Q: What surface does this nanobody cover on its target, an ATPase from Gammaproteobacteria?

Target: MHYKTVKDVVDHSRRLHQQISQLYQEIRQEQSQERVKMLLDYLKRHEDHLEQSLEKFEKDKSQKVLDSWFQYVPDQDISEVLEQVDINDHMSVDEVILMALKLDDYFIDLYEGMVEHSSSSAVQSVFQNLLDMEQQEKIRTARTALNMSDM

Starting nanobody: QVQLVESGGGLVQPGGSLRLSCVASGFTEDDITFDAYGWFRQAPGKEREGLSLILSLKRVITSYSDSVKGRFTISRDNAKNTVYLQMNSLKPEDTAVYYCVALLITPNSITDYWGQGTQVTVSS

Structure prediction before any mutation:
């Protein structure tokens, strides 16, 4: 049985977005195709924005909400998601988008689990807001895939 | 071979309404489910513009461009492999060829399917 505070989960999510942002920058440095580099720059900016949104969220919430406890059981570690991705120096646009979609799904699954296991309406509202944020990010990623497709 | 076929386009007066349909067909497997459907449009001499997406996640998520929000509604009928675009309060600037798109995401690939388009003309 694992007990975590709301703050612990948000801090963990912020660290993951920072790690993903750094990962996109590192991958970008190895790519030669301009379209792929521009896509990685775009994805990095969105990860940085998501991290900043979580930072603002923590500053705006009461300490009582942030210190709230719940049982936390992660279904999947993010390293397991990244093992499914072939990161290399010649990635296609589609491969980068697939990676981004898998990472978006990780956060969606995380926040859905938190909403389902929250017994407090205040905690449930927190994670519902974060879930809504990540679902909007996934639709932005899907739109980017379609905008970059060759008709 | 998978094909998307749009229908419901035509000539309509300003302020009028149209309902576009997009039917997916040509499956070799009966149980293919797309992860997303969308509508794009392209007016002569302009870049194509994304209008709306509907994603089939654990819950259905829709999105609209600012130019059509409040006037257009995307919906789908999974049983018929059909997506719709309800267009209300049509304006002359809505005149364009409208394209249906579907997105299939597998663990190893992204495949997008596009229709041939249907003309919508808003003119008095």

A: It covers a mostly helical face. The target's Ile139, Ala142, Leu146 and Met151 form a hydrophobic strip that meets CDR2, CDR3 and the framework. CDR3 also covers a patch at Ile97, Leu98 and Leu101, while CDR2 reaches polar residues such as Glu112 and Gln135. Numbering is sequential along each chain. All structures and binding outcomes here are computed rather than measured.

Q: What happens with Leu57→Gln + Leu103→Phe?

A: The pair is predicted to impair binding severely. In the starting design, Leu57 in CDR2 rests against the target's Lys138, and Leu103 in CDR3 against its Ala142 and Leu146. The variant cannot be placed reliably, so added polarity at one site or bulk at the other could be responsible.

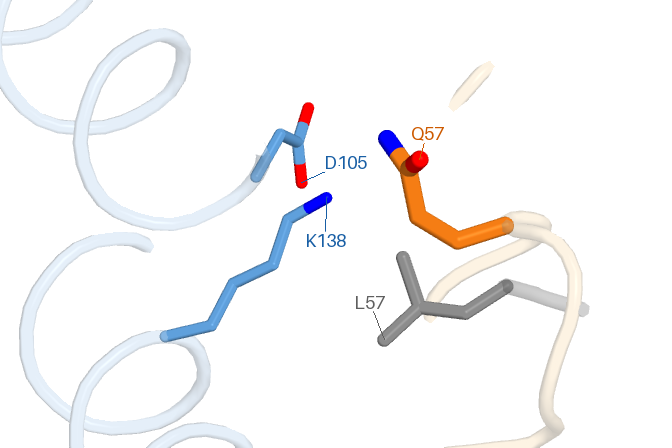
Leu57→Gln, with the old side chain gray, the new one orange, and the target's Asp105 and Lys138 blue. In every panel, a dashed line is a polar contact in that particular model; the text follows the consensus of the predictions, so the two can differ.

Q: And Arg59→Leu + Asp112→Ser?

A: This ranks worse than the parent, meaning the best design so far. Arg59 in CDR2 grazes the target around Asp132, and Asp112 in CDR3 hydrogen-bonds to the target's Ser149. Both charges disappear, but without a dependable pose the cause stays open.

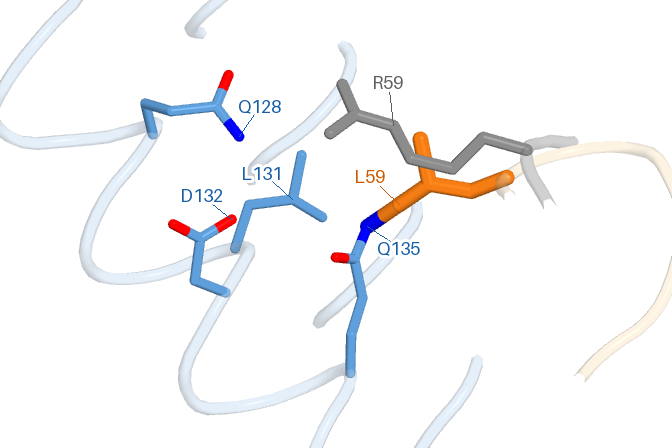
Arg59→Leu beside the target's Gln128, Leu131, Asp132 and Gln135.

Q: What does Thr62→Phe do?

A: It is predicted to be tolerated, ranking about level, and is not kept. Thr62 in CDR2 only brushes the target's Ile139, and the ring finds no lasting partner. Contacts shift elsewhere with no evident net benefit.

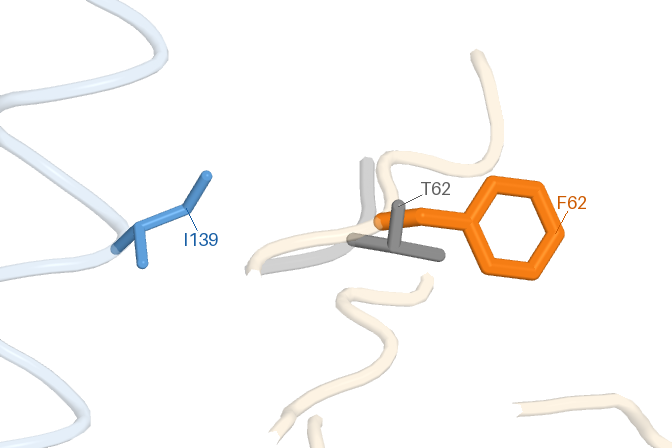
Thr62→Phe near the target's Ile139.

Q: How does Asn108→Leu fare?

A: It is computed to be unfavorable. Asn108 in CDR3 hardly reaches the target's Leu98. Leucine might seem a natural match for that neighbor, but the variant's placement is uncertain, and the contacts do not explain the loss.

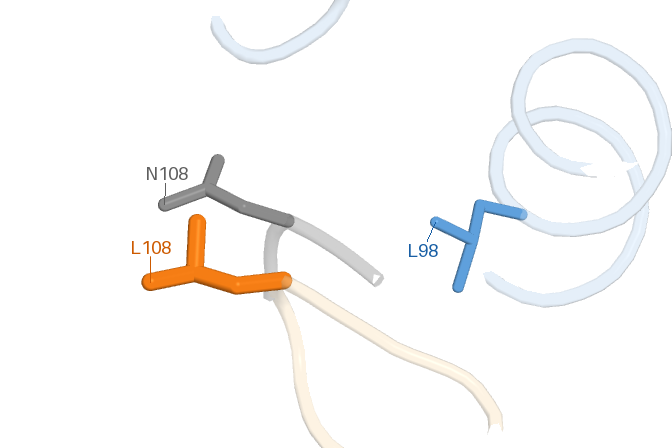
Asn108→Leu near the target's Leu98.

Q: What about combining Arg59→Leu + Asn108→Leu?

A: That gives a large predicted loss, so the starting design remains the parent. Both original residues are polar and lie at the interface's edge, where leucines may stay exposed to water. There is no trustworthy pose to confirm this.

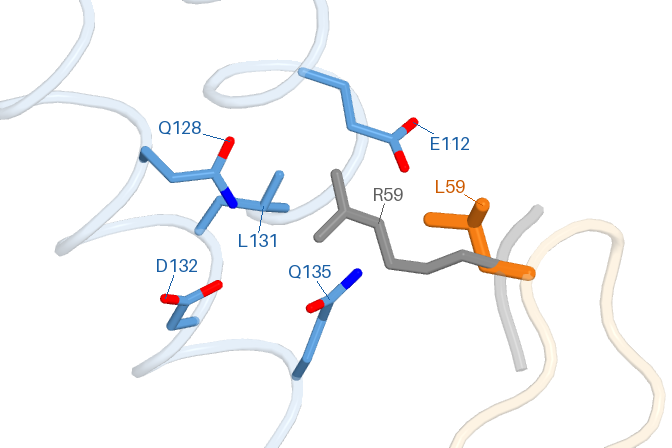
Arg59→Leu laid onto the parent's pose, with the target's Glu112, Gln128, Leu131, Asp132 and Gln135.

Q: What comes of Pro107→Gln + Ile110→Leu?

A: This design is predicted to improve binding and becomes the parent. In CDR3, Gln107 keeps proline's backbone hydrogen bond to the target's Lys102. Ile110 lies against the target's Asp94, Ile97 and Leu98, whereas Leu110 settles on Ile97, and the binder's Leu57 loses its contact with Lys138. Those contacts do not explain the gain. The loop may sit more comfortably, but neither substitution can be credited alone.

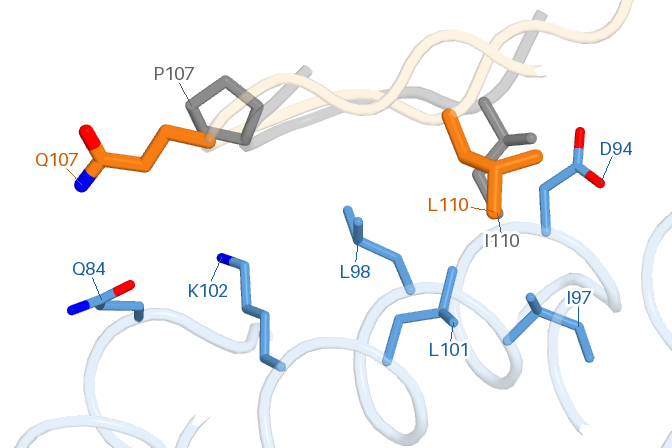
Pro107→Gln + Ile110→Leu with the target's Asp94, Ile97, Leu98, Leu101 and Lys102.

Q: And Ile61→Val?

A: It ranks better and is carried forward. This CDR2 residue leans on the target's Gln135 both before and after. Valine keeps the branched hydrophobic shape with one carbon fewer, which perhaps fits more easily against the helix.

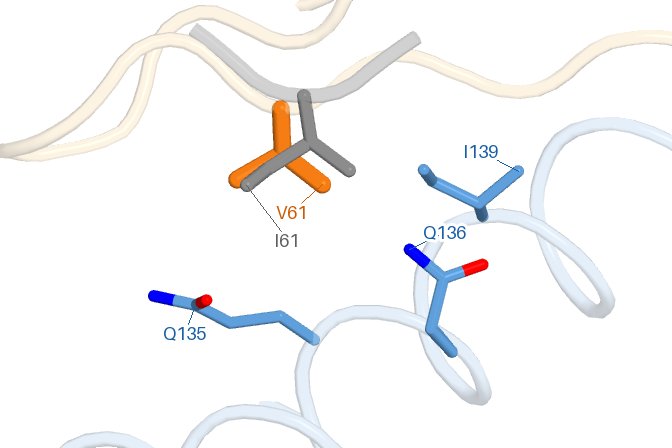
Ile61→Val beside the target's Gln135, Gln136 and Ile139.

Q: How about Leu55→Thr + Leu103→Met?

A: The pair is computed to be strongly unfavorable. In the parent, Leu55 in CDR2 covers the target's Lys138 and Ile139, and Leu103 meets its Ala142. A shorter, more polar threonine may cover that surface poorly, although no reliable pose emerges and methionine may contribute.

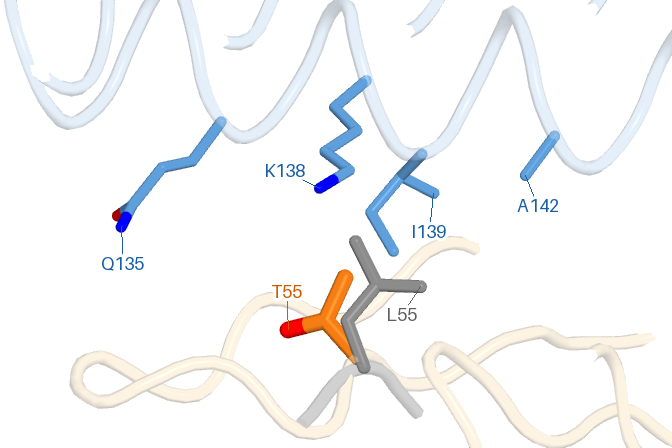
Leu55→Thr with the target's Gln135, Lys138, Ile139 and Ala142.

Q: What is the prediction for Arg59→Leu + Leu110→His?

A: It ranks far worse. In this parent Arg59 forms a salt bridge with the target's Asp132, which leucine cannot make. His110 spreads beyond the target's Ile97 to Asp94, Leu98 and Leu101, but puts a polar ring on a mostly hydrophobic patch. The framework's Arg48 also loses its hold on the target's Leu146, Ser149 and Met151. Any of these changes could matter.

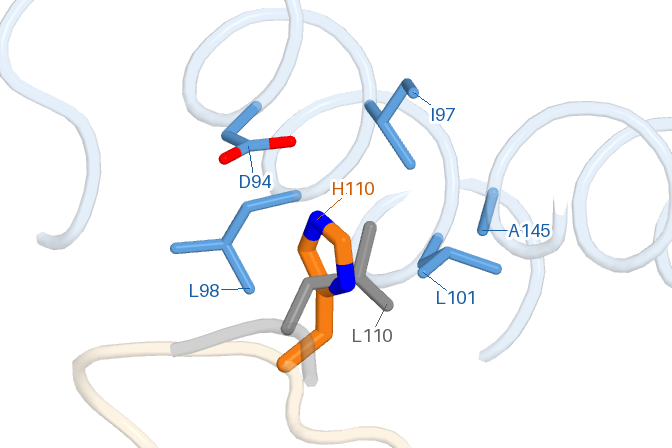
Leu110→His among the target's Asp94, Ile97, Leu98 and Leu101.

Q: And for Lys58→His + Ser109→Tyr?

A: These are predicted to be very damaging together. Lys58 in CDR2 forms salt bridges with the target's Glu112 and Glu116, while the shorter, largely neutral histidine scarcely reaches Glu112. Tyr109 in CDR3, like serine, only skims the target's Leu98, and the binder's Trp114 loses contact with Leu146 and its hydrogen bond to Ser149. Lost charge pairing is one plausible cause.

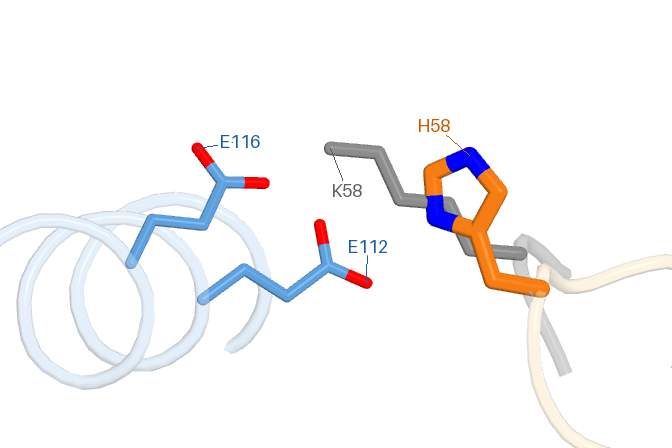
Lys58→His near the target's Glu112 and Glu116.

Q: What does Ser109→Ala do alone?

A: It brings a predicted loss. Either residue makes only glancing contact with the target's Leu98, yet the binder's Lys58 loses its salt bridge to Glu112, and its Asp35 approaches the like-charged Asp105 of the target. Serine may therefore act indirectly, through the loop's shape or the binder's orientation.

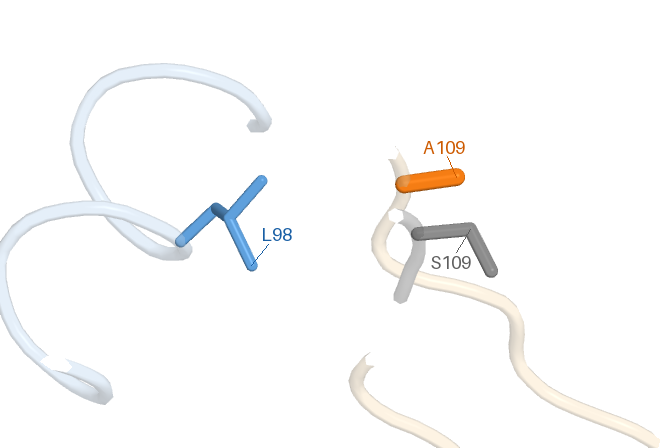
Ser109→Ala near the target's Leu98.

Q: How does Asn108→Arg + Asp112→Val compare?

A: It is computed to be favorable, and both substitutions enter the parent. Val112 trades aspartate's hydrogen bond to the target's Ser149 for packing against Leu146 and Ser149, which may suit the hydrophobic strip better than a charge does. Arg108 stays peripheral, just brushing the target's Gln84 and Leu98. The binder's Leu103 and Trp114 give up some packing, and the gain belongs to the pair.

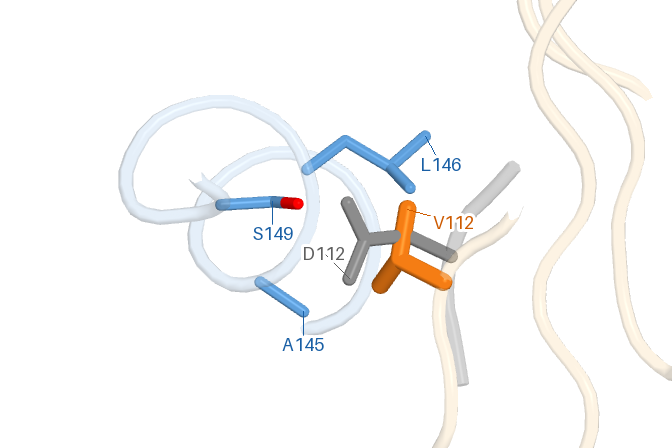
Asp112→Val beside the target's Ala145, Leu146 and Ser149.

Q: What about Leu55→Ser + Lys58→Arg?

A: The predicted loss is large. Ser55 still touches the target's Ile139 but no longer Lys138, and Arg58 fails to keep lysine's contact with Glu112. As with threonine, a small polar residue at 55 accompanies a steep drop, though again alongside another substitution.

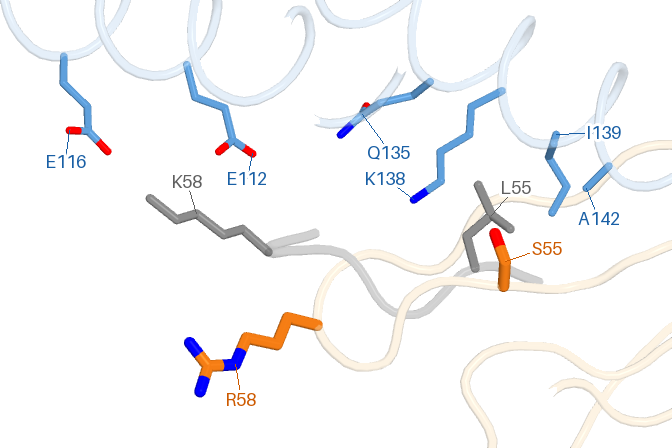
Leu55→Ser + Lys58→Arg with the target's Glu112, Glu116, Lys138 and Ile139.

Q: And Leu103→Pro?

A: This is predicted to impair binding greatly. Leu103 now only grazes the target's Leu101, Ala142 and Leu146, so lost packing seems an insufficient reason. Proline restricts the backbone and removes its amide hydrogen, possibly distorting CDR3, but the variant has no dependable pose.

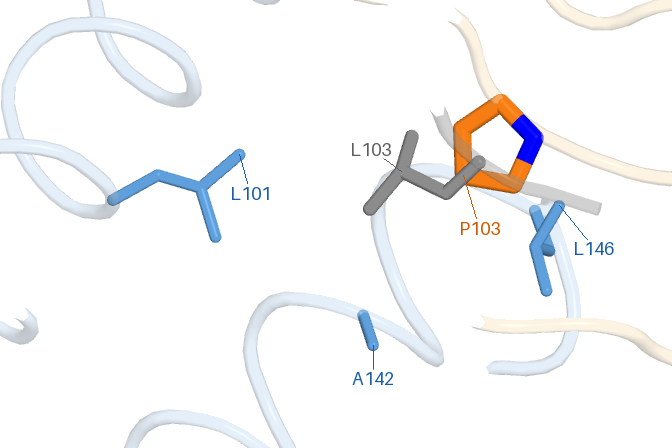
Leu103→Pro near the target's Leu101, Ala142 and Leu146.

Q: What follows from Lys58→Arg + Leu103→Met?

A: The design ranks worse. Where lysine rests against the target's Glu112, Arg58 forms salt bridges with Asp109 and Glu112, and Met103 makes firmer contact with the target's Ala142 and Leu146. The binder's Val61 does lose touch with Gln135, but the contacts offer no clear explanation.

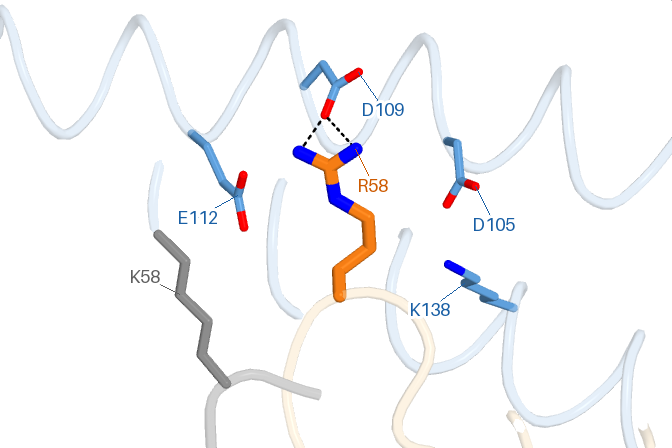
Lys58→Arg, with the parent laid onto the new pose, beside the target's Asp105, Asp109, Glu112 and Lys138.

Q: How does Leu57→Ile fare?

A: It is computed to be unfavorable. Leu57 now nestles among the target's Ile108, Gln135 and Lys138, whereas isoleucine hardly reaches Lys138. The two residues are equal in size and similarly hydrophobic, so the position of the branch probably matters.

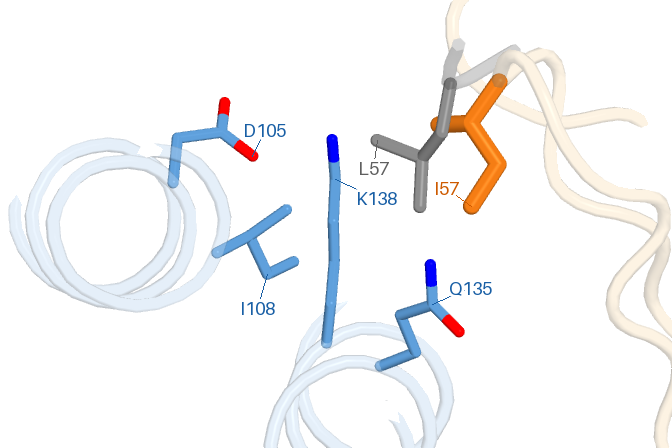
Leu57→Ile with the target's Asp105, Ile108, Gln135 and Lys138.

Q: And Glu29→Ala + Ile32→Phe?

A: The pair is predicted to be neutral, and the parent stays. Neither CDR1 position makes persistent contact with the target before or after, which probably explains why the change in chemistry matters so little.

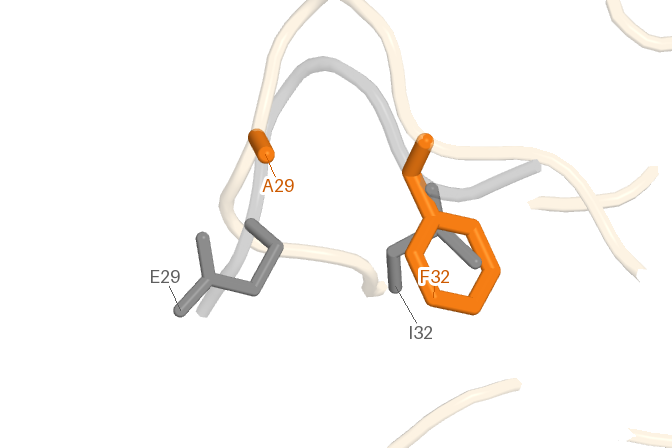
Glu29→Ala + Ile32→Phe, with the parent laid onto the new pose and no target residue close enough to draw.

Q: Which design is best overall?

A: It carries Ile61→Val + Pro107→Gln + Asn108→Arg + Ile110→Leu + Asp112→Val. It ranks far better than the start, and its interface is predicted with moderate confidence.

Final nanobody: QVQLVESGGGLVQPGGSLRLSCVASGFTEDDITFDAYGWFRQAPGKEREGLSLILSLKRVVTSYSDSVKGRFTISRDNAKNTVYLQMNSLKPEDTAVYYCVALLITQRSLTVYWGQGTQVTVSS

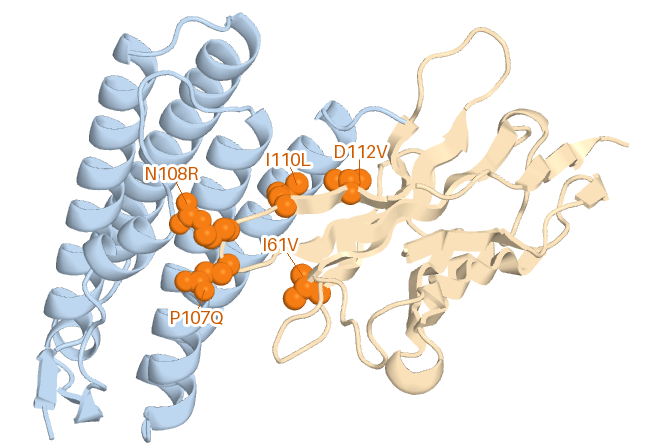
The whole final complex, with the target pale blue, the binder pale orange and the side chains that differ from the start as orange spheres.

Q: What does this target want from a binder?

A: The predictions favor well-fitting hydrophobic cover from the target's Ile139 to Met151. The binder's Leu53, Leu55 and Val61 surround Ile139, its Phe40, Val101 and Val112 meet Leu146, and its Arg48, Tyr99 and Trp114 meet Met151. On the other patch, the binder's Ile105 and Leu110 cover the target's Leu101, Ile97 and Leu98. Shape appears to count, with leucine preferred to isoleucine at binder position 57, and valine to isoleucine at 61.

Around that core, the models favor polar residues: the binder's Lys58 and Arg59 face the target's acidic Glu112 and Asp132, its Ser63 hydrogen-bonds to Arg143, and its Arg108 and Ser109 line the rim. They disfavor proline at 103, leucine at 108 and alanine at 109. Paired substitutions also suggest avoiding small polar residues at 55 and replacements at 58, 59 or 103. Aromatic rings away from the interface bring no predicted gain, and extra contacts alone do not ensure one.